User: Which surface does the binder cover? The target is a DUF1659 domain-containing protein from Tissierella, and the binder is a nanobody.

Target sequence: MAIDVLKEKLTLRLEFDDGVVNGKQKVHPKTFAQIKTTADDLNLHAAAKTIASLQNRPLLKVQRIETTSLIEE

Starting nanobody: QVQLVESGGGLVQAGGSLRLSCAASGRTLRILGYGWFRQAPGKEREFVAAILTIFGSTYYADSVKGRFTISRDNAKNTVYLQMNSLKPEDTAVYYCAAADDSLDYDDEEDYDYWGQGTQVTVSS

Advisor: The modelled site spans a strand, the loop after it and one face of a helix, though the starting nanobody has no reliable pose. Structures and outcomes here are all computed, with no affinity measured. Numbering is sequential along each chain, without an antibody numbering scheme.

User: What happens with Leu29Asn and Arg30Gln in the nanobody's CDR1, plus Ile54Val and Ser57Gln in CDR2?

Advisor: The modelled interface improves, and this mutant becomes the parent sequence, the best design so far. A pose emerges with Val54 against the target's Phe32, Ala47 and Ile51, a hydrophobic patch suited to valine. Asn29 grazes target Leu54 and Gln55, Gln30 grazes target Lys30 and Gln55, and Gln57 grazes target Ile35 and Lys36. No single substitution can take the credit.

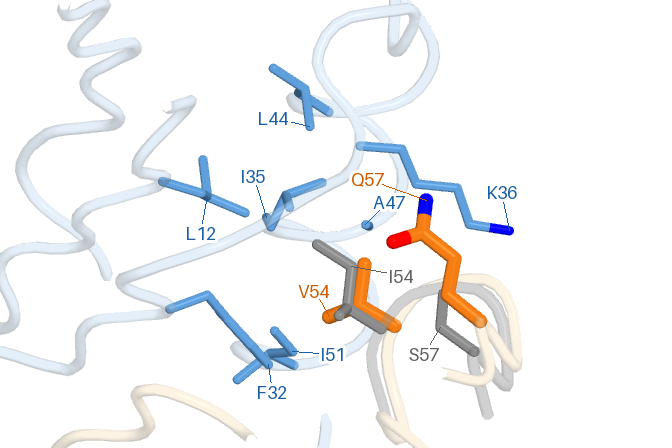
Ile54Val and Ser57Gln near target Phe32, Lys36, Ala47 and Ile51, with old side chains gray, new ones orange and target residues blue. In every panel, a dashed line is a polar contact in that particular model; the discussion ignores those that don't recur across predictions.

User: And Asp101Glu, in CDR3?

Advisor: Predicted affinity holds steady, so the parent sequence stays. Both acids form a salt bridge with target Lys30, a hydrogen bond to His28 and a backbone pairing with Thr31. The extra length seems tolerated.

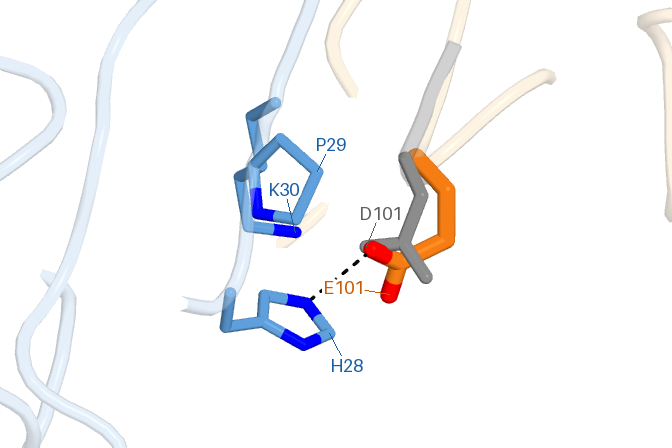
Asp101Glu beside target His28, Pro29 and Lys30.

User: What about Leu32Asn in CDR1?

Advisor: This mutant is far less likely to bind, by the model. Leu32 rests against target Lys30 and Phe32, whereas asparagine leaves no dependable pose. A small polar amide probably cannot replace that hydrophobic contact.

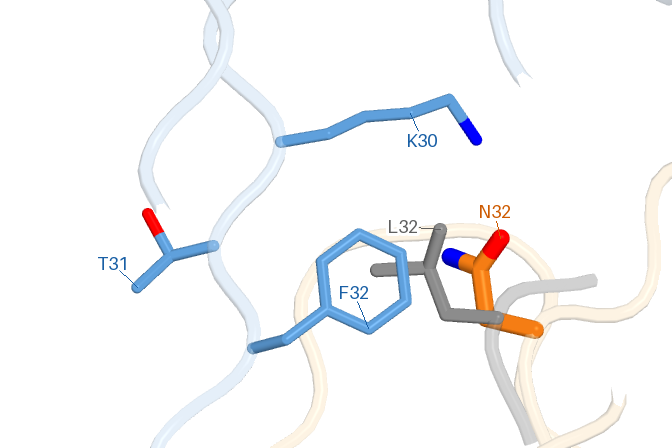
Leu32Asn with target Lys30, Thr31 and Phe32.

User: How does Asp100Thr in CDR3 fare?

Advisor: It is level by the score and is not kept. The backbone hydrogen bond to target Lys30 survives, suggesting that the charge is dispensable. Elsewhere, the nanobody's Tyr59 gains a hydrogen bond to the backbone of target Gln34, without evident benefit.

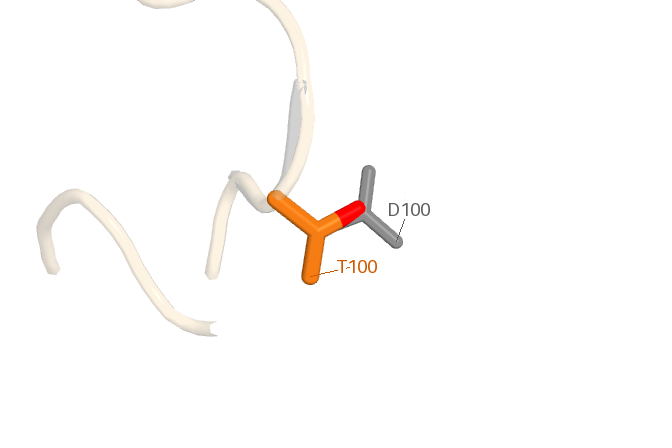
Asp100Thr, with no target residue close enough to draw.

User: What does Asp106Arg do, further along CDR3?

Advisor: Predicted affinity falls. Asp106 hydrogen-bonds to target Gln34, and with arginine the pose becomes uncertain. A long, positive side chain may be a poor match for this lysine-bearing stretch of the target.

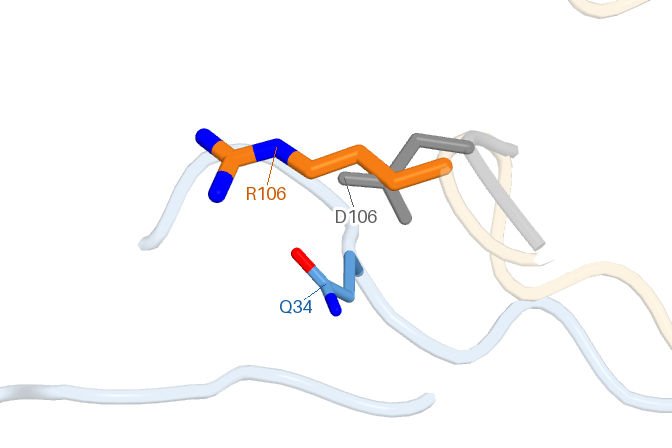
Asp106Arg near target Gln34.

User: Suppose Leu32Trp, Asp100Asn, Leu103Arg and Asp106His come together?

Advisor: The modelled interface deteriorates sharply. No reliable pose remains, where the parent sequence has Leu32 on target Phe32, Asp100 bonded to target Lys30, Leu103 paired with the backbone of target Thr31 and Ala33, and Asp106 bonded to target Gln34. Added bulk or lost negative charge could be responsible, but the effects cannot be separated.

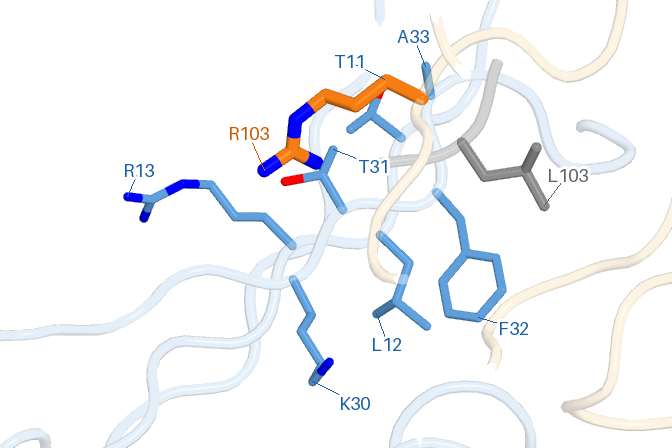
Leu103Arg, laid onto the earlier design's pose, near target Thr31, Phe32 and Ala33.

User: And Asn29Tyr in CDR1?

Advisor: The mutant is about as likely to bind, by the model, and is set aside. Asparagine brushes target Leu54 and Gln55, and tyrosine only Leu54, so the ring apparently finds little to grip.

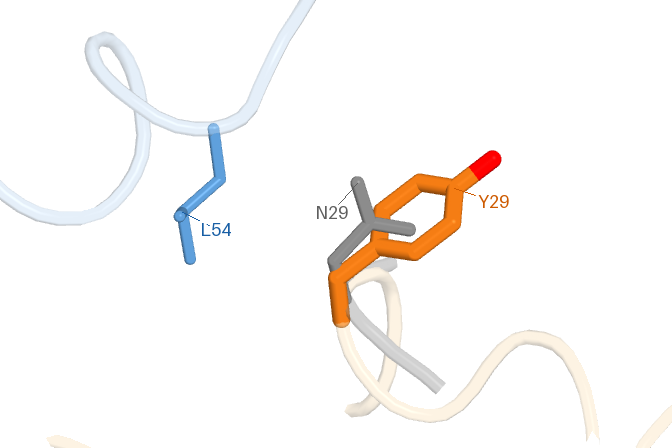
Asn29Tyr beside target Leu54.

User: What comes of Phe55Leu in CDR2?

Advisor: Predicted affinity rises greatly, making this the new parent sequence. Phenylalanine lies against Leu44 and Ala47 of the target helix, while leucine lies against Asn43 and Ala47. The smaller, flexible side chain may fit the helix better than a rigid ring, though the contacts alone hardly explain so large a gain.

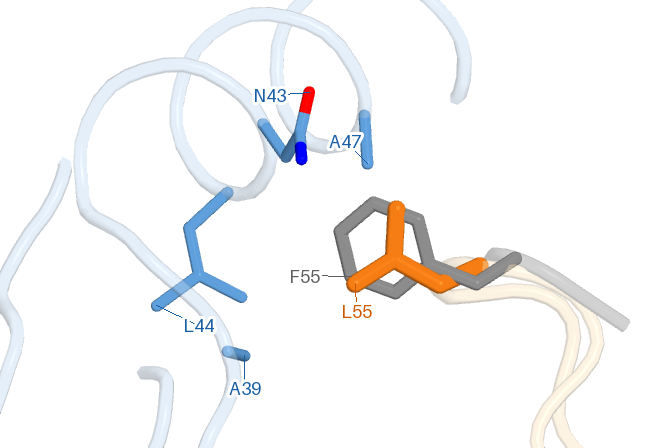
Phe55Leu against target Asn43, Leu44 and Ala47.

User: How about nearby Thr53Ile?

Advisor: The modelled interface is essentially unchanged, so threonine stays. Either residue only skims target Phe32 and Ile51, probably too lightly for added hydrophobicity to matter.

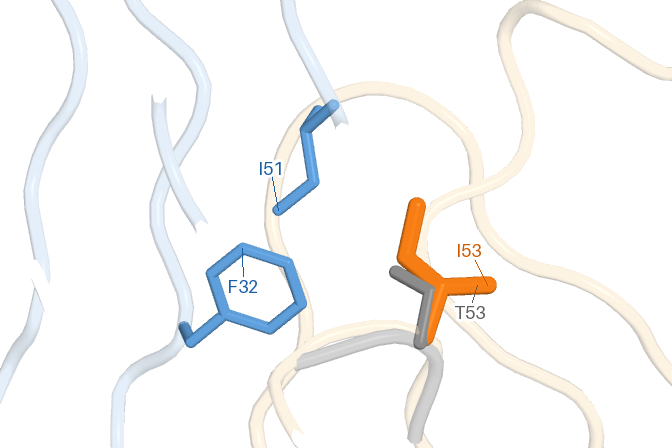
Thr53Ile near target Phe32 and Ile51.

User: And Leu52Glu, also in CDR2?

Advisor: It is inferior by the score. Glutamate still contacts target Phe32, but a carboxylate is likely a poor partner for that nonpolar ring. The nanobody's Leu103 gains contact with the same ring, while its Tyr59 loses a hydrogen bond to the backbone of target Lys36.

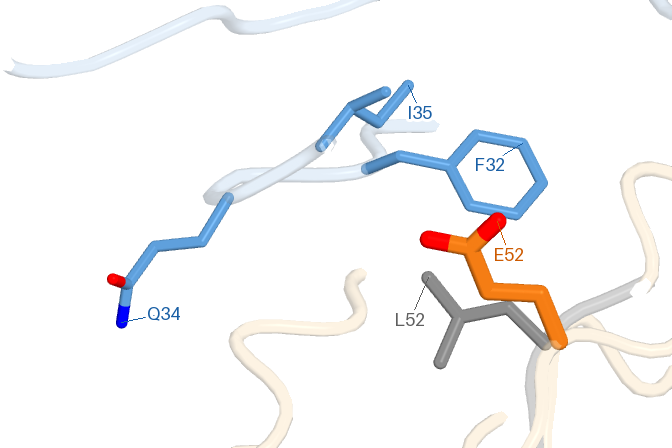
Leu52Glu with target Phe32, Gln34 and Ile35.

User: What does Leu103Met do in CDR3?

Advisor: Predicted affinity hardly moves, and leucine is retained. Both residues pair with target Thr31 and Ala33 through the backbone, which a similarly sized side chain need not disturb. The nanobody's Asp100 gains a salt bridge with target Lys30, to no clear advantage.

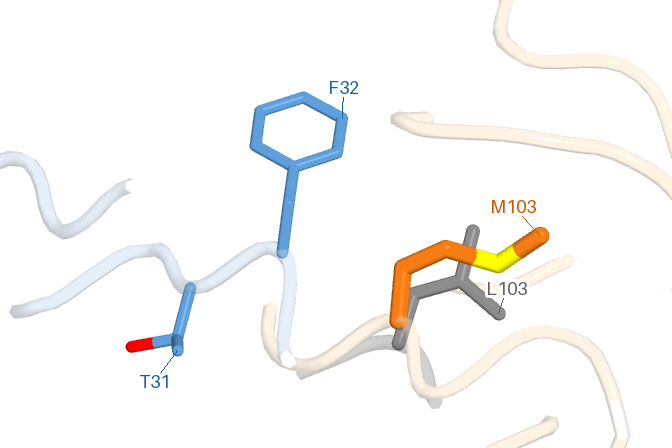
Leu103Met beside target Thr31 and Phe32.

User: What about Asn29Leu, Gln30Gly, Leu32Ile and Gln57Glu combined?

Advisor: The set is predicted to diminish binding. Leu29 keeps the contact with target Leu54 but lacks the backbone hydrogen bond to target Gln55 that Asn29 makes in this parent sequence. Gly30 trades glutamine's light touches for a backbone hydrogen bond to target Lys30. Ile32 keeps target Phe32 but loses Lys30, and Glu57 holds target Lys36 as glutamine does. The CDR1 losses may matter, though none is isolated.

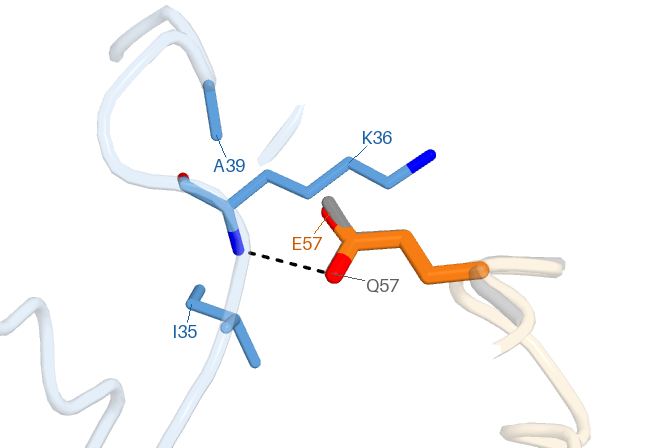
Gln57Glu near target Ile35, Lys36 and Ala39.

User: And Thr58Asn in CDR2?

Advisor: The score shows no real difference, so the parent sequence stands. Both residues merely graze target Lys36, suggesting little role for this side chain.

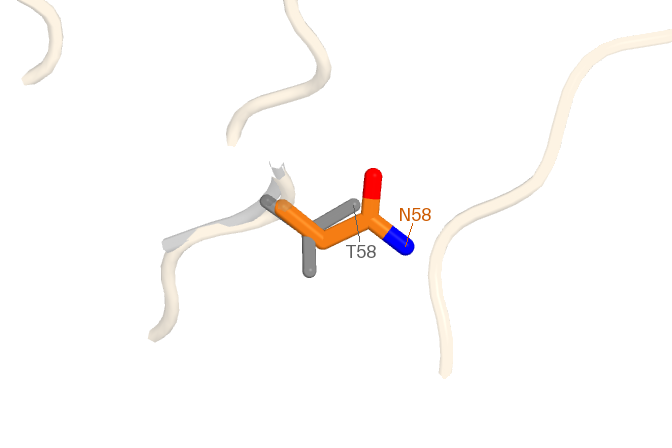
Thr58Asn, with no target residue within drawing range.

User: How does Leu32Lys fare?

Advisor: Predicted affinity falls steeply. Leucine's contacts with target Lys30 and Phe32 give way to an uncertain pose. As with asparagine, a polar group probably suits this spot badly, and the positive charge may also repel Lys30.

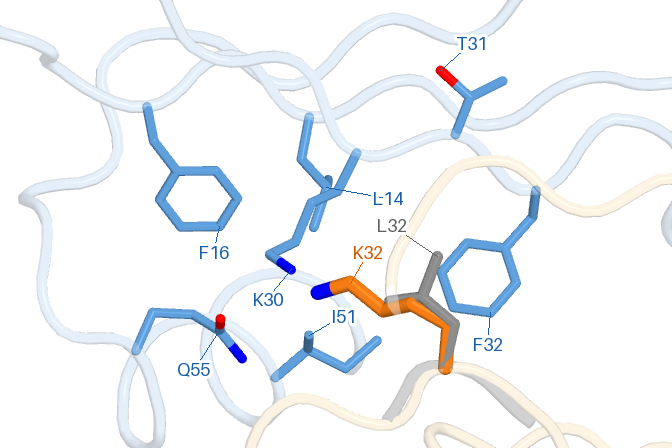
Leu32Lys, laid onto the earlier design's pose, near target Lys30, Phe32 and Ile51.

User: What happens with Leu103Trp?

Advisor: The modelled interface deteriorates. The backbone pairing with target Thr31 and Ala33 persists, and the nanobody's Leu55 even gains contact with target Leu44, so the contacts do not explain the decline. Tryptophan may be too bulky where leucine and methionine fit.

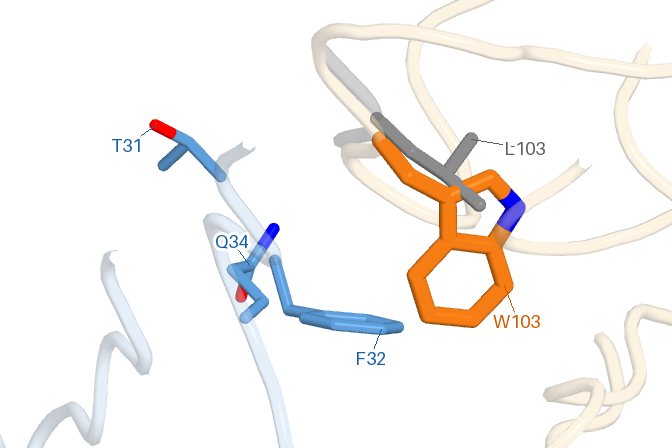
Leu103Trp with target Thr31, Phe32 and Gln34.

User: And Tyr59Phe in CDR2?

Advisor: It is predicted to boost binding and joins the parent sequence. Tyrosine lies against target Lys36 and hydrogen-bonds to its backbone. Phenylalanine gives up that bond but nestles against both Ile35 and Lys36, suggesting that nonpolar contact is worth more here than the hydroxyl.

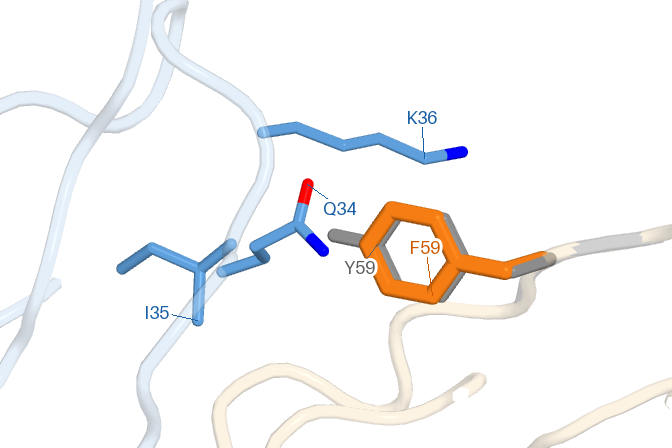
Tyr59Phe against target Gln34, Ile35 and Lys36.

User: What about Asp107Ser in CDR3?

Advisor: Predicted affinity stays about the same, and the substitution is dropped. Neither residue makes lasting contact with the target.

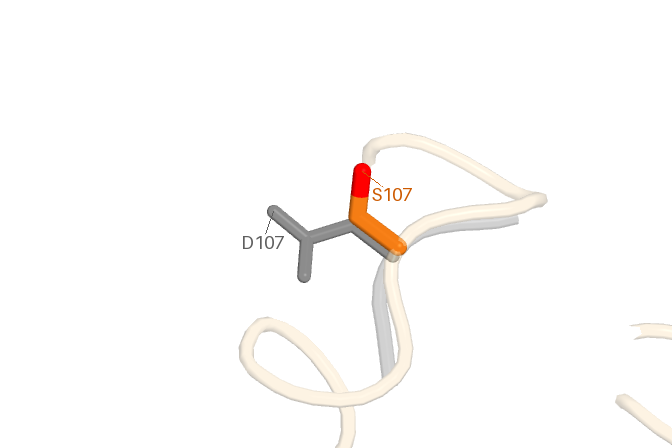
Asp107Ser, with no target residue near enough to show.

User: How does Leu52Glu fare on this parent sequence?

Advisor: It is far inferior by the score. Leucine lies against target Phe32, and this time glutamate leaves no trustworthy pose. Both results suggest that this spot resists a negative charge.

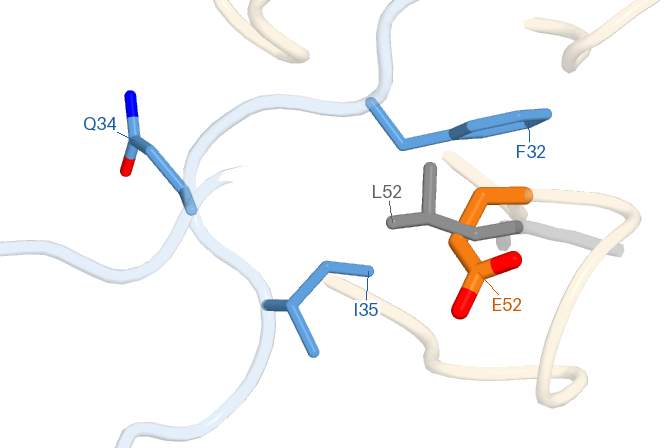
Leu52Glu near target Phe32, Gln34 and Ile35.

User: And Val54Ile, Leu55Phe, Gln57Ser and Phe59Tyr together, restoring the starting CDR2?

Advisor: The mutant is less likely to bind, by the model. Valine contacts target Leu12 and Phe32, whereas isoleucine contacts Phe32, Ala47 and Ile51. Phe55 adds target Leu44 to Asn43 and Ala47. Ser57 loses glutamine's packing and hydrogen bond at target Lys36, Tyr59 only brushes the target loop, and the nanobody's Thr58 loses its backbone hydrogen bond to Lys36. A looser hold on that loop is a plausible cause, consistent with the earlier single substitution at position 59.

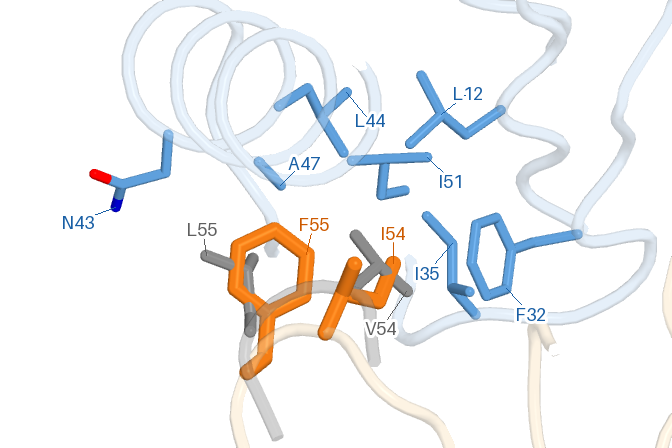
Val54Ile and Leu55Phe among target Leu12, Phe32, Leu44, Ala47 and Ile51.

User: Which design is best overall?

Advisor: The one carrying Leu29Asn, Arg30Gln, Ile54Val, Phe55Leu, Ser57Gln and Tyr59Phe. It is far superior to the start by the score, with moderate confidence in its modelled interface.

Final nanobody: QVQLVESGGGLVQAGGSLRLSCAASGRTNQILGYGWFRQAPGKEREFVAAILTVLGQTFYADSVKGRFTISRDNAKNTVYLQMNSLKPEDTAVYYCAAADDSLDYDDEEDYDYWGQGTQVTVSS

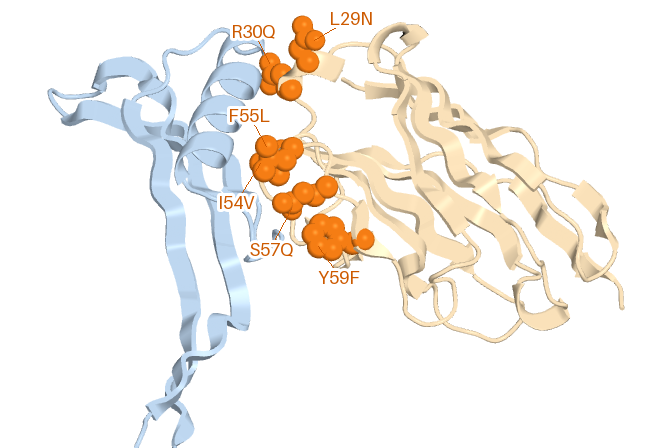
The whole final complex, with the target pale blue, the nanobody pale orange and side chains that differ from the start as orange spheres.

User: What does this target want from a binder?

Advisor: The predictions favor aliphatic side chains around target Phe32, supplied by the nanobody's Leu32, Leu52 and Val54. They prefer leucine to phenylalanine at nanobody position 55, against the helix, and phenylalanine to tyrosine at 59, against target Ile35 and Lys36. Gln57 and the backbone of Thr58 also hold that lysine.

In CDR3, the predictions favor keeping the backbone pairing with target Thr31 and Ala33, with leucine or methionine at 103. Either acid serves at 101, facing target His28 and Lys30, while the nanobody's Asp104 and Tyr105 cover target Gln34.

Nanobody positions 29, 53, 58, 100 and 107 tolerate the single substitutions tried. The predictions argue against polar or charged residues at 32, glutamate at 52, tryptophan at 103 and arginine at 106.